# Shaping a nanobody interface on a bacterial cytoplasmic protein

The target is a bacterial cytoplasmic protein, represented by a sequence that may be a single domain. Its binding site is a largely helical surface where leucines lie among charged and polar side chains. The binder is a nanobody of 122 residues. All structures here are computed, and the effect of each mutation is inferred from how a predictive model rates the interface, without measurement.

Target sequence: MENNQQHLLEKLANTKMPYGKYKGKYLIDLPEHYIVWYHNKGFPSGKFGEMLHLVYEIQLNGLEGLVRKLRE

Starting nanobody: QVQLQESGGGLVQPGGSLRLSCAASGFISNITLMYWVRQAPGEGREWVSVILLGSGKPYYADSVKGRFTIARDNVKNTLYLLMDSLKSDDTAVYYCAALELLKNGPSLLIHWGQGTQVTVSS

The predicted pose of the binder on its target:
């Protein structure tokens, strides 16, 4: 079995917002208030929503800088 | 669950070296990465080095690159931080951490050690 969790973090680090005000911005760089808004409203379904949920968790733990390094 | 215990901290002169150890026990097969974080008095926590457990690939914060080395002994389930060319700015409590991604969300579970003090002073 492939380790999906490591691949998800690496994919997250390289994924950009596909639409809206922050289109083209890396997900990990989205403003905290915008991610909190998604958390309160509900994240989209599917893989994109899972990545946004992880951004919320990463921001809560202050791990953005670590995740940015995974791009390298 | 996963338990982490740091050791190897102490008092060292500038330019000196230390090796920190983090012994891991419990079910570590679900851990995605392990890392070292430090916290100086009155400051926030700063990650310093991370290793991905799948690939073994290490990463370093710019403040420690070239001076610190992260390594793992898979037989002993021990994470190391080799610190060379220590400076007074490196004085902090150093924590070992292990990051687990839970499939139920997904969400993060971070396992922390209790920390070990490193003091760099002449």
């Amino acid at each position: 079995m492939e380790n999906n969790q490591q691949h998800l973090l690496e994919k997250l680090a390289n994924t950009k917002m596909p639409y809206g005000k922050y289109k083209g911005k890396y997900l990990i760089d989205l403003p905290e208030h915008y991610i909190v808004w998604y958390h309160n409203k509900g994240f989209p379904s599917g893989k994109f929503g899972e990545m946004l949920h992880l951004v919320y968790e990463i921001q809560l733990n202050g791990l953005e800088g670590l995740v940015r390094k995974l791009r390298e | 669950q996963v338990q982490l215990q740091e050791s190897g901290g102490g008092l060292v002169q500038p330019g000196g070296s230390l090796r920190l150890s983090c012994a891991a026990s419990g079910f570590i097969s679900n851990i995605t990465l392990m890392y070292w974080v430090r916290q100086a008095p009155g400051e926030g926590r700063e990650w310093v080095s991370v290793i991905l457990l799948g690939s073994g690939k290490p990463y370093y914060a710019d403040s420690v690159k070239g001076r610190f080395t992260i390594a793992r002994d898979n037989v002993k389930n021990t994470l190391y931080l080799l610190m060379d060319s220590l400076k007074s700015d490196d004085t902090a409590v150093y924590y070992c951490a292990a990051l687990e991604l839970l499939k139920n969300g997904p969400s993060l579970l971070i396992h922390w050690g209790q920390g070990t003090q490193v003091t760099v002073s002449s």

Residues are numbered sequentially along each chain, without an antibody numbering scheme. Every mutation is in the nanobody, whose variable loops are CDR1, CDR2 and CDR3. Each design is made from the running best, initially the starting nanobody, and compared with it.

## CDR1 and CDR2 near the target's amino terminus

The first design, S55N, replaces a CDR2 serine that grazes target Q6. The prediction is essentially unchanged, and the mutation is not kept. N55 comes close to target Q6 and E10, but apparently forms no useful bond with either.

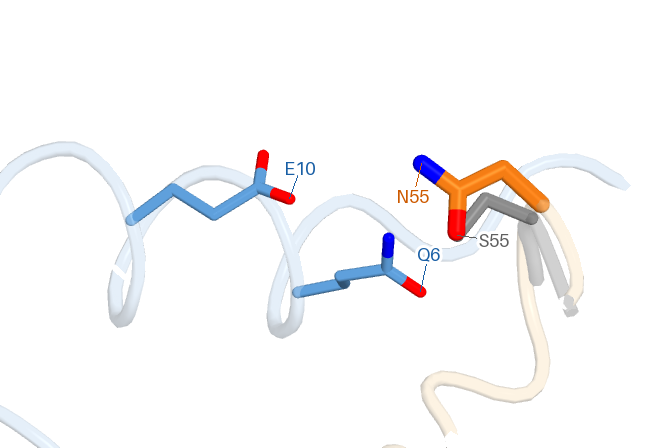
S55N beside target Q6 and E10, with the old side chain in gray, the new in orange and target residues in blue. In every panel, a dashed line is a polar contact in that particular model; a bond that most other predictions lack is treated as absent in the text.

T32L replaces a CDR1 threonine that rests against target Q6. This design comes out level with the running best and is set aside. L32 and its neighbour L33 now meet target L9, and binder L52 reaches target E10. Losses may offset these gains: binder K57 and L101 give up hydrogen bonds to target E72 and Q5, and binder L108 leaves target I58.

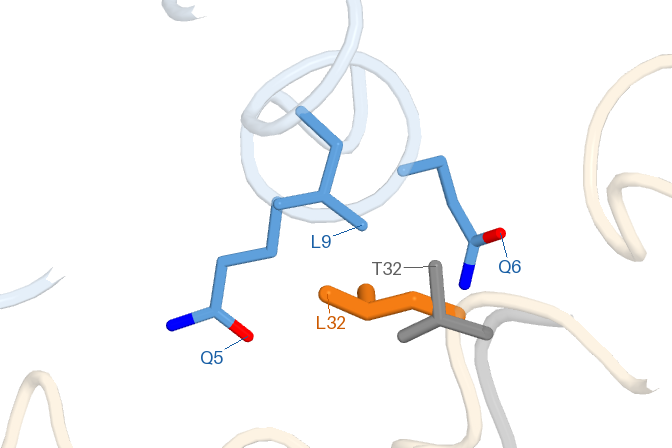
T32L with target Q5, Q6 and L9.

## The leucine surface and its borders

Y35V, Y59S and S107A are made together. Y35 in CDR1 lies against target L63 and L66, Y59 in CDR2 covers target K69 and L70, and S107 in CDR3 skims target H53 and E57. The design comes out behind in the prediction. V35 retains only L66, and S59 has no stable contact. A107 settles against target H53 and L54, while neighbouring P106 loses its hold on that helix. Lost aromatic surface is a plausible cause, although the CDR3 change may contribute.

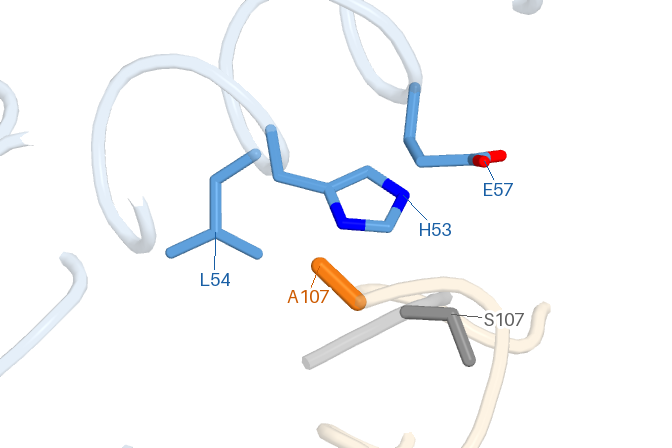
S107A with target H53, L54 and E57.

L108R puts arginine in place of a CDR3 leucine nestled against target L54, E57 and I58. Binding is predicted to be far weaker, and the model cannot place the nanobody with confidence. Although E57 might seem a natural partner for arginine, the position probably needs a nonpolar side chain that fits against L54 and I58.

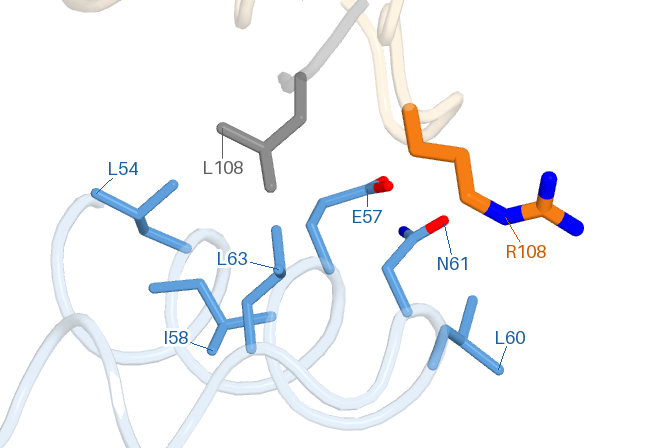
L108R with target L54, E57, I58, L60, N61 and L63.

The next design combines Y35I, K57N and Y59M. The tyrosines cover target L63, L66, K69 and L70, while K57 in CDR2 hydrogen-bonds to the backbone of target E72. The variant is predicted to bind more weakly, so the starting sequence remains the running best. I35 only brushes its leucines, N57 has no consistent partner, and M59 keeps K69 but loses L70. New contacts with target Q5 and L8 do not compensate. The result again suggests that the broad tyrosine rings are useful, without isolating either.

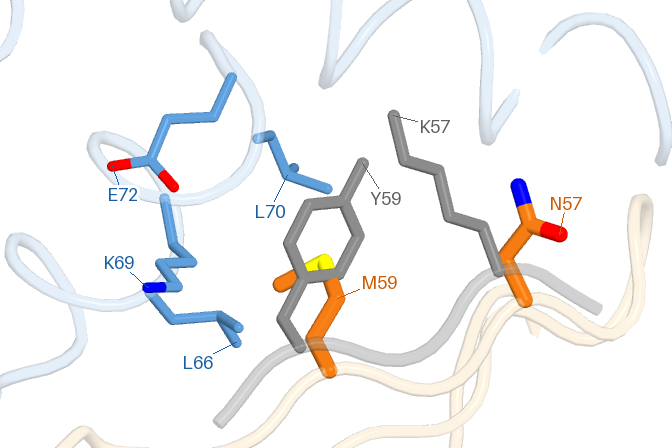
Y59M and K57N with target L66, K69, L70 and E72.

## CDR3 along the central helix, with CDR1 and CDR2

T32L returns alongside L53I and P106V. T32 touches target Q6, and L53 in CDR2 has no stable contact. P106 in CDR3 lies on target E50 and L54, with its backbone hydrogen-bonded to target H53. The design comes out far ahead in the prediction, and all three mutations pass into the running best.

V106 sits against target E50 and H53. Binder L32 and L33 meet target L9, binder L52 reaches E10, and binder L99 gains L63 as Y35 releases it. Contact with target G65 and a hydrogen bond to Q6 are also lost. Since T32L alone made little difference and I53 has no stable contact, valine may help by freeing CDR3 from proline's backbone constraint. The mutations could also depend on one another.

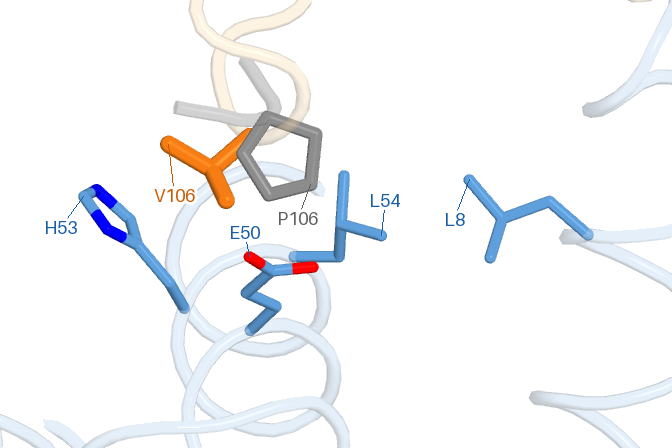
P106V with target L8, E50, H53 and L54.

N30V, G105D and S107I are then introduced. N30 in CDR1 hydrogen-bonds to target Q5, while G105 and S107 lightly touch target L54 and E57, respectively. This variant falls far behind in the prediction. V30 still contacts Q5, but neither D105 nor I107 engages the target steadily. The salt bridge from framework D62 to target K69 disappears, as does the hydrogen bond from the backbone of binder L108 to E57. Replacing a flexible glycine with an acid near an acidic helix may disturb CDR3, though the individual effects cannot be separated.

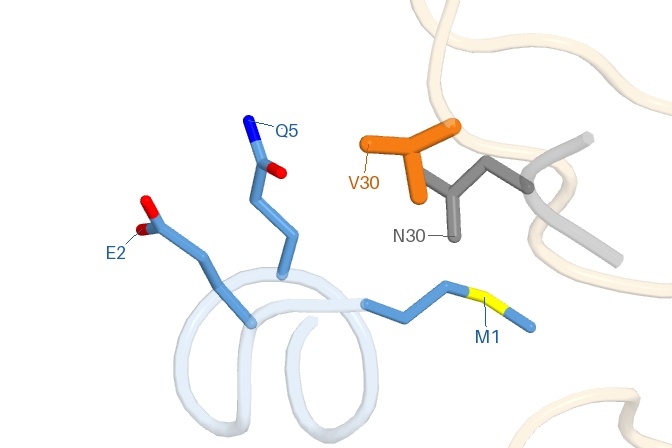
N30V with target M1, E2 and Q5.

V106Q changes only the valine lying against target E50 and H53. The design is predicted to bind much more weakly. Glutamine touches the same residues, yet binder L108 loses its backbone hydrogen bond to target E57. A compact, branched side chain at 106 may therefore help to position the adjoining loop.

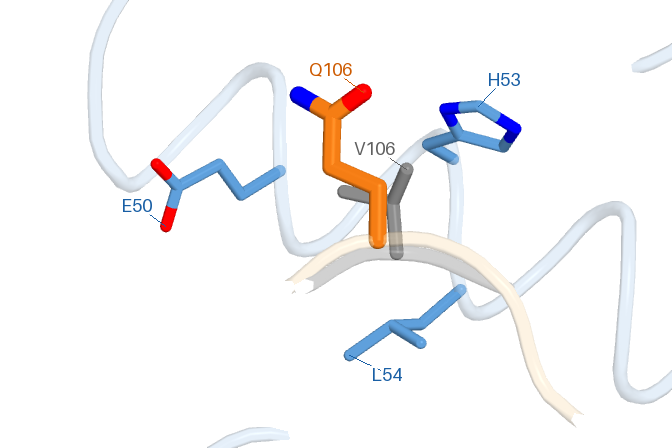
V106Q with target E50, H53 and L54.

L33N, Y59F and L108G span all three loops. L33 contacts target L9, Y59 covers target K69 and L70, and L108 fits against target L54, E57 and I58. The prediction puts this design far behind, with no reliable binding arrangement from which to read contacts. Removing the L108 side chain is a likely cause, given the arginine result, but the other mutations may add to the loss.

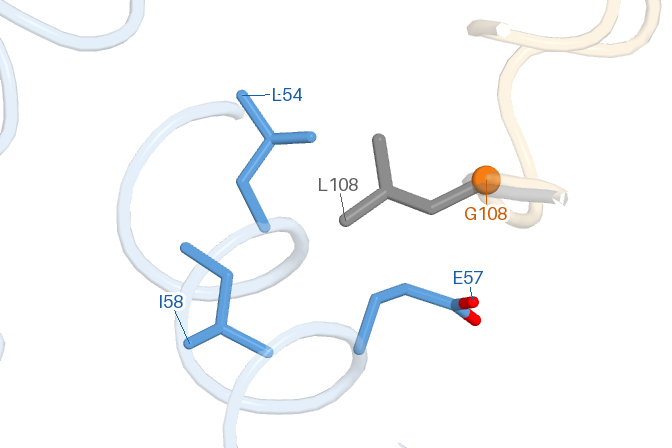
L108G, laid onto the earlier design's pose, with target L54, E57 and I58.

## CDR2 at the amino-terminal helix

S55N is tried again, now on the running best that carries T32L, L53I and P106V, where S55 has no stable target contact. This time the design is predicted to bind more tightly, and it becomes the running best. N55 hydrogen-bonds to target E10. Target H7 gains hydrogen bonds from the backbones of binder L32 and I53 and contact with binder L52, while binder L101 leaves target Q5. The earlier mutations have probably positioned CDR2 so that the longer amide can reach the glutamate, illustrating how a mutation's value depends on its background.

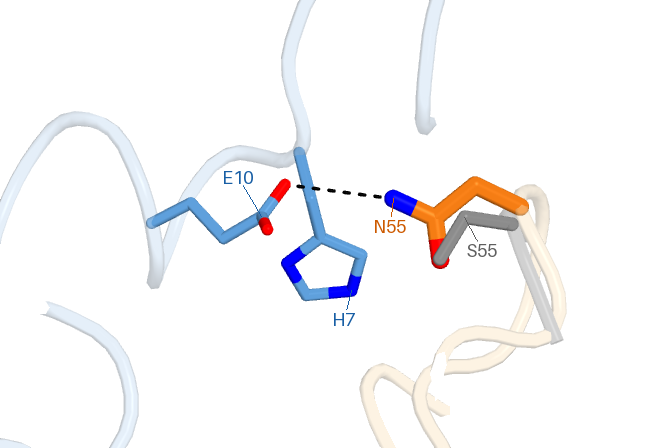
S55N with target H7 and E10.

## The base of CDR3 and the CDR2 strands

I110V shortens a CDR3 isoleucine that rests on target N61 and L63. Predicted binding hardly moves, and isoleucine stays. Valine only grazes the same residues, suggesting that close packing here contributes little.

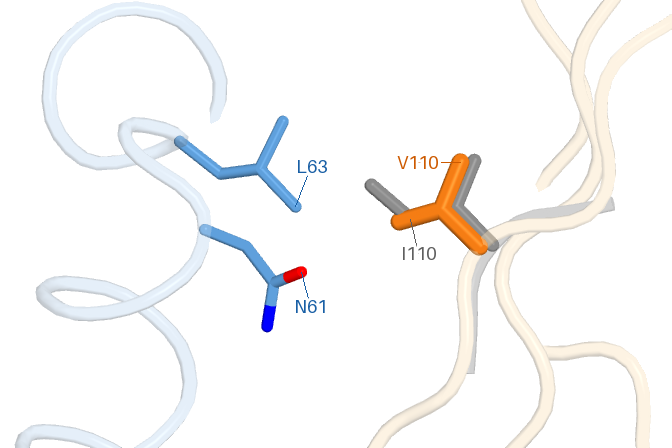
I110V with target N61 and L63.

V50L, K57H and L108N follow. V50 in CDR2 touches target L66, K57 now forms a salt bridge with target E10, and L108 lies against target L54, E57 and I58. Far weaker binding is predicted, and the nanobody's placement becomes uncertain. A polar residue at 108 probably suits that surface poorly, although crowding at 50 or loss of the positive charge at 57 could also matter.

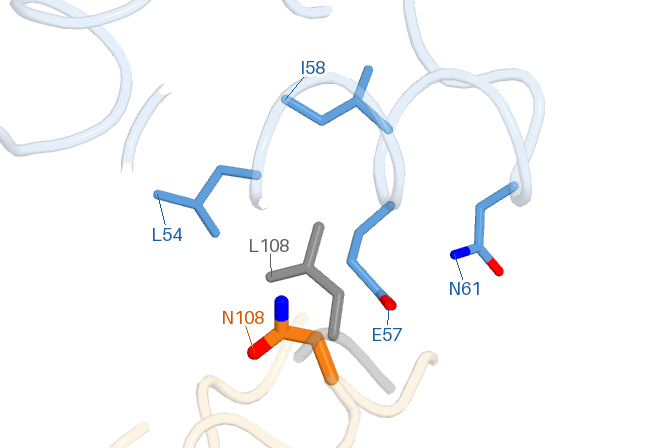
L108N, laid onto the earlier design's pose, with target L54, E57, I58 and N61.

S107T adds a methyl group to a serine that skims target E57. The design ties with the running best in the prediction and is not adopted. Threonine makes the same marginal contact, so the extra carbon seems to find nothing to fill.

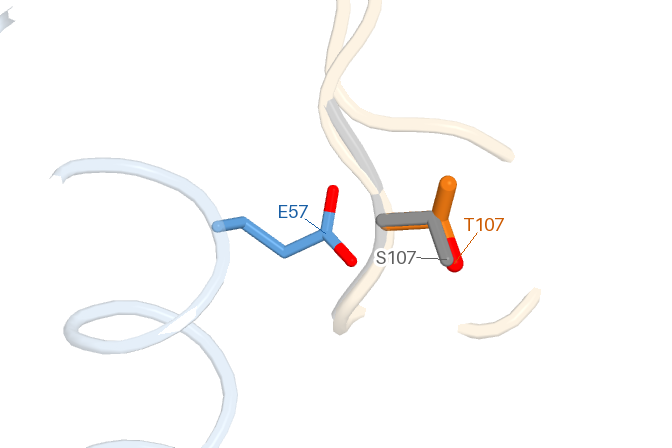
S107T with target E57.

## Packing across the three loops

N30L, L32I and V106Y are combined. N30 now lacks a steady contact, L32 touches target L9 and bonds through its backbone to target H7, and V106 meets target E50 and H53. The design comes out far behind in the prediction. I32 lies against target Q5, which L30 also brushes, and Y106 retains only E50. Binder L33 leaves L9, while binder L52 trades target H7 and E10 for Q6. This partial return to the starting contacts may reflect altered branching at 32, excess bulk at 106, or both.

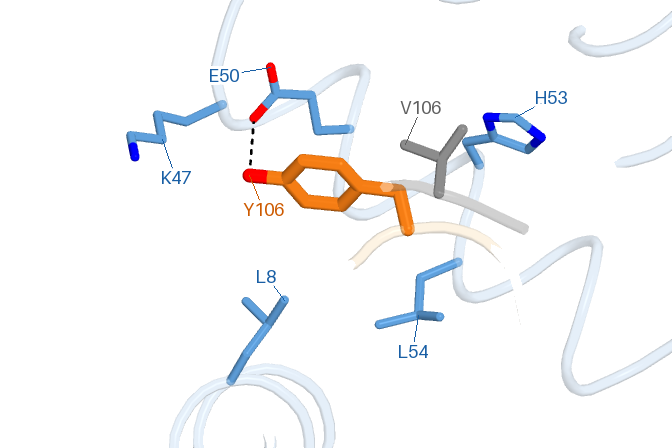
V106Y with target L8, K47, E50, H53 and L54.

Another design carries L52M, Y59A and L99I. L52 contacts target H7, E10 and L70; Y59 covers target K69 and L70 and hydrogen-bonds to E10; and L99 in CDR3 meets target L63. Predicted binding weakens greatly. M52 loses H7, while A59 and I99 scarcely reach K69 and L63, respectively. The backbone hydrogen bonds to H7 vanish and binder L108 leaves target I58, despite new contacts elsewhere. The loss of the ring at 59 fits the earlier serine and methionine results, but those too came with other mutations.

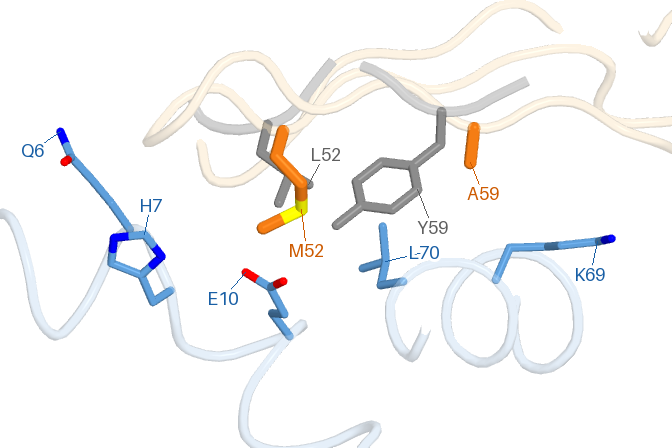
L52M and Y59A with target Q6, H7, E10, K69 and L70.

K103P, S107T and I110V all lie in CDR3. K103 has no stable contact, S107 grazes target E57, and I110 rests on target N61 and L63. The prediction shows no appreciable change, and the running best stands. P103 has no steady partner either, T107 remains marginal, and V110 keeps N61. Binder L108 loses target I58, so a small loosening here appears tolerable.

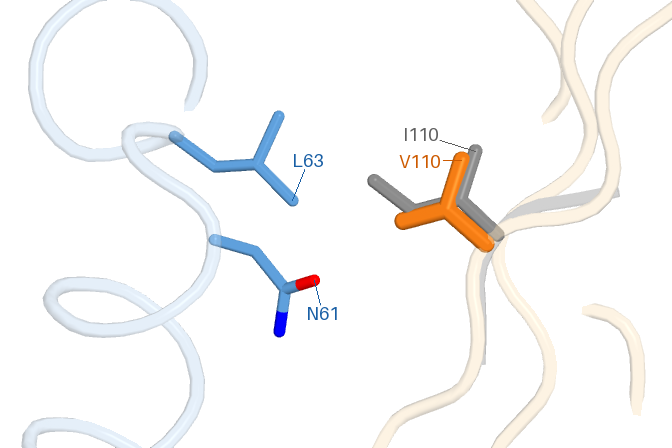
I110V with target N61 and L63.

L33A is combined with N104D and S107T. L33 lies against target L9, N104 in CDR3 has no steady partner, and S107 skims target E57. This design comes out level in the prediction and is not carried forward. A33 hardly reaches L9, and D104 and T107 gain nothing. Binder L99 now contacts L9 and framework W47 meets target G65, perhaps compensating for the smaller alanine and for binder Y59 leaving target K69.

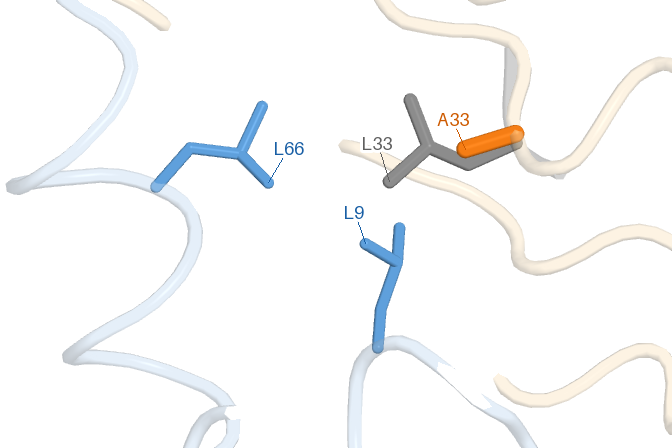
L33A with target L9 and L66.

## The assembled interface

The best design overall carries T32L, L53I, S55N and P106V. It is predicted to bind far more tightly than the starting nanobody, and its interface is modelled with confidence.

Final nanobody: QVQLQESGGGLVQPGGSLRLSCAASGFISNILLMYWVRQAPGEGREWVSVILIGNGKPYYADSVKGRFTIARDNVKNTLYLLMDSLKSDDTAVYYCAALELLKNGVSLLIHWGQGTQVTVSS

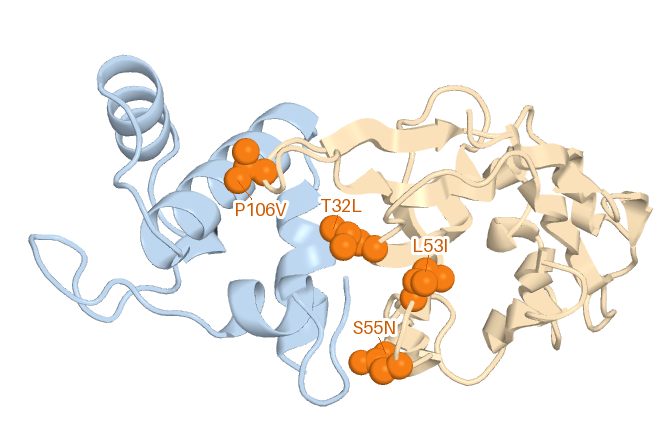
The final complex, with the target in pale blue, the binder in pale orange and side chains that differ from the start as orange spheres.

The predictions favor a binder that covers the target's leucines with nonpolar side chains. In CDR3, the clearest preferences are leucine at 108, against target L54, E57 and I58, and compact valine at 106, against target E50 and H53. Binder L32 covers target L9, while Y35, W47 and V50 surround target L66, and L52 and Y59 meet target L70. Support for keeping the tyrosines comes only from combined mutations.

Near the target's amino terminus, the favored arrangement adds polar bonds. Binder N55, K57 and Y59 offer an amide, a positive charge and a hydroxyl to target E10, and the binder backbone at 32 and 53 bonds to target H7. Asparagine at 55 helps only in the background containing the other retained mutations.

Binder positions 33, 103, 104, 107 and 110 tolerate certain substitutions without predicted gain. The predictions argue against arginine at 108 and glutamine at 106 and, less directly, against glycine or asparagine at 108, tyrosine at 106, and removal of the aromatic rings at 35 and 59.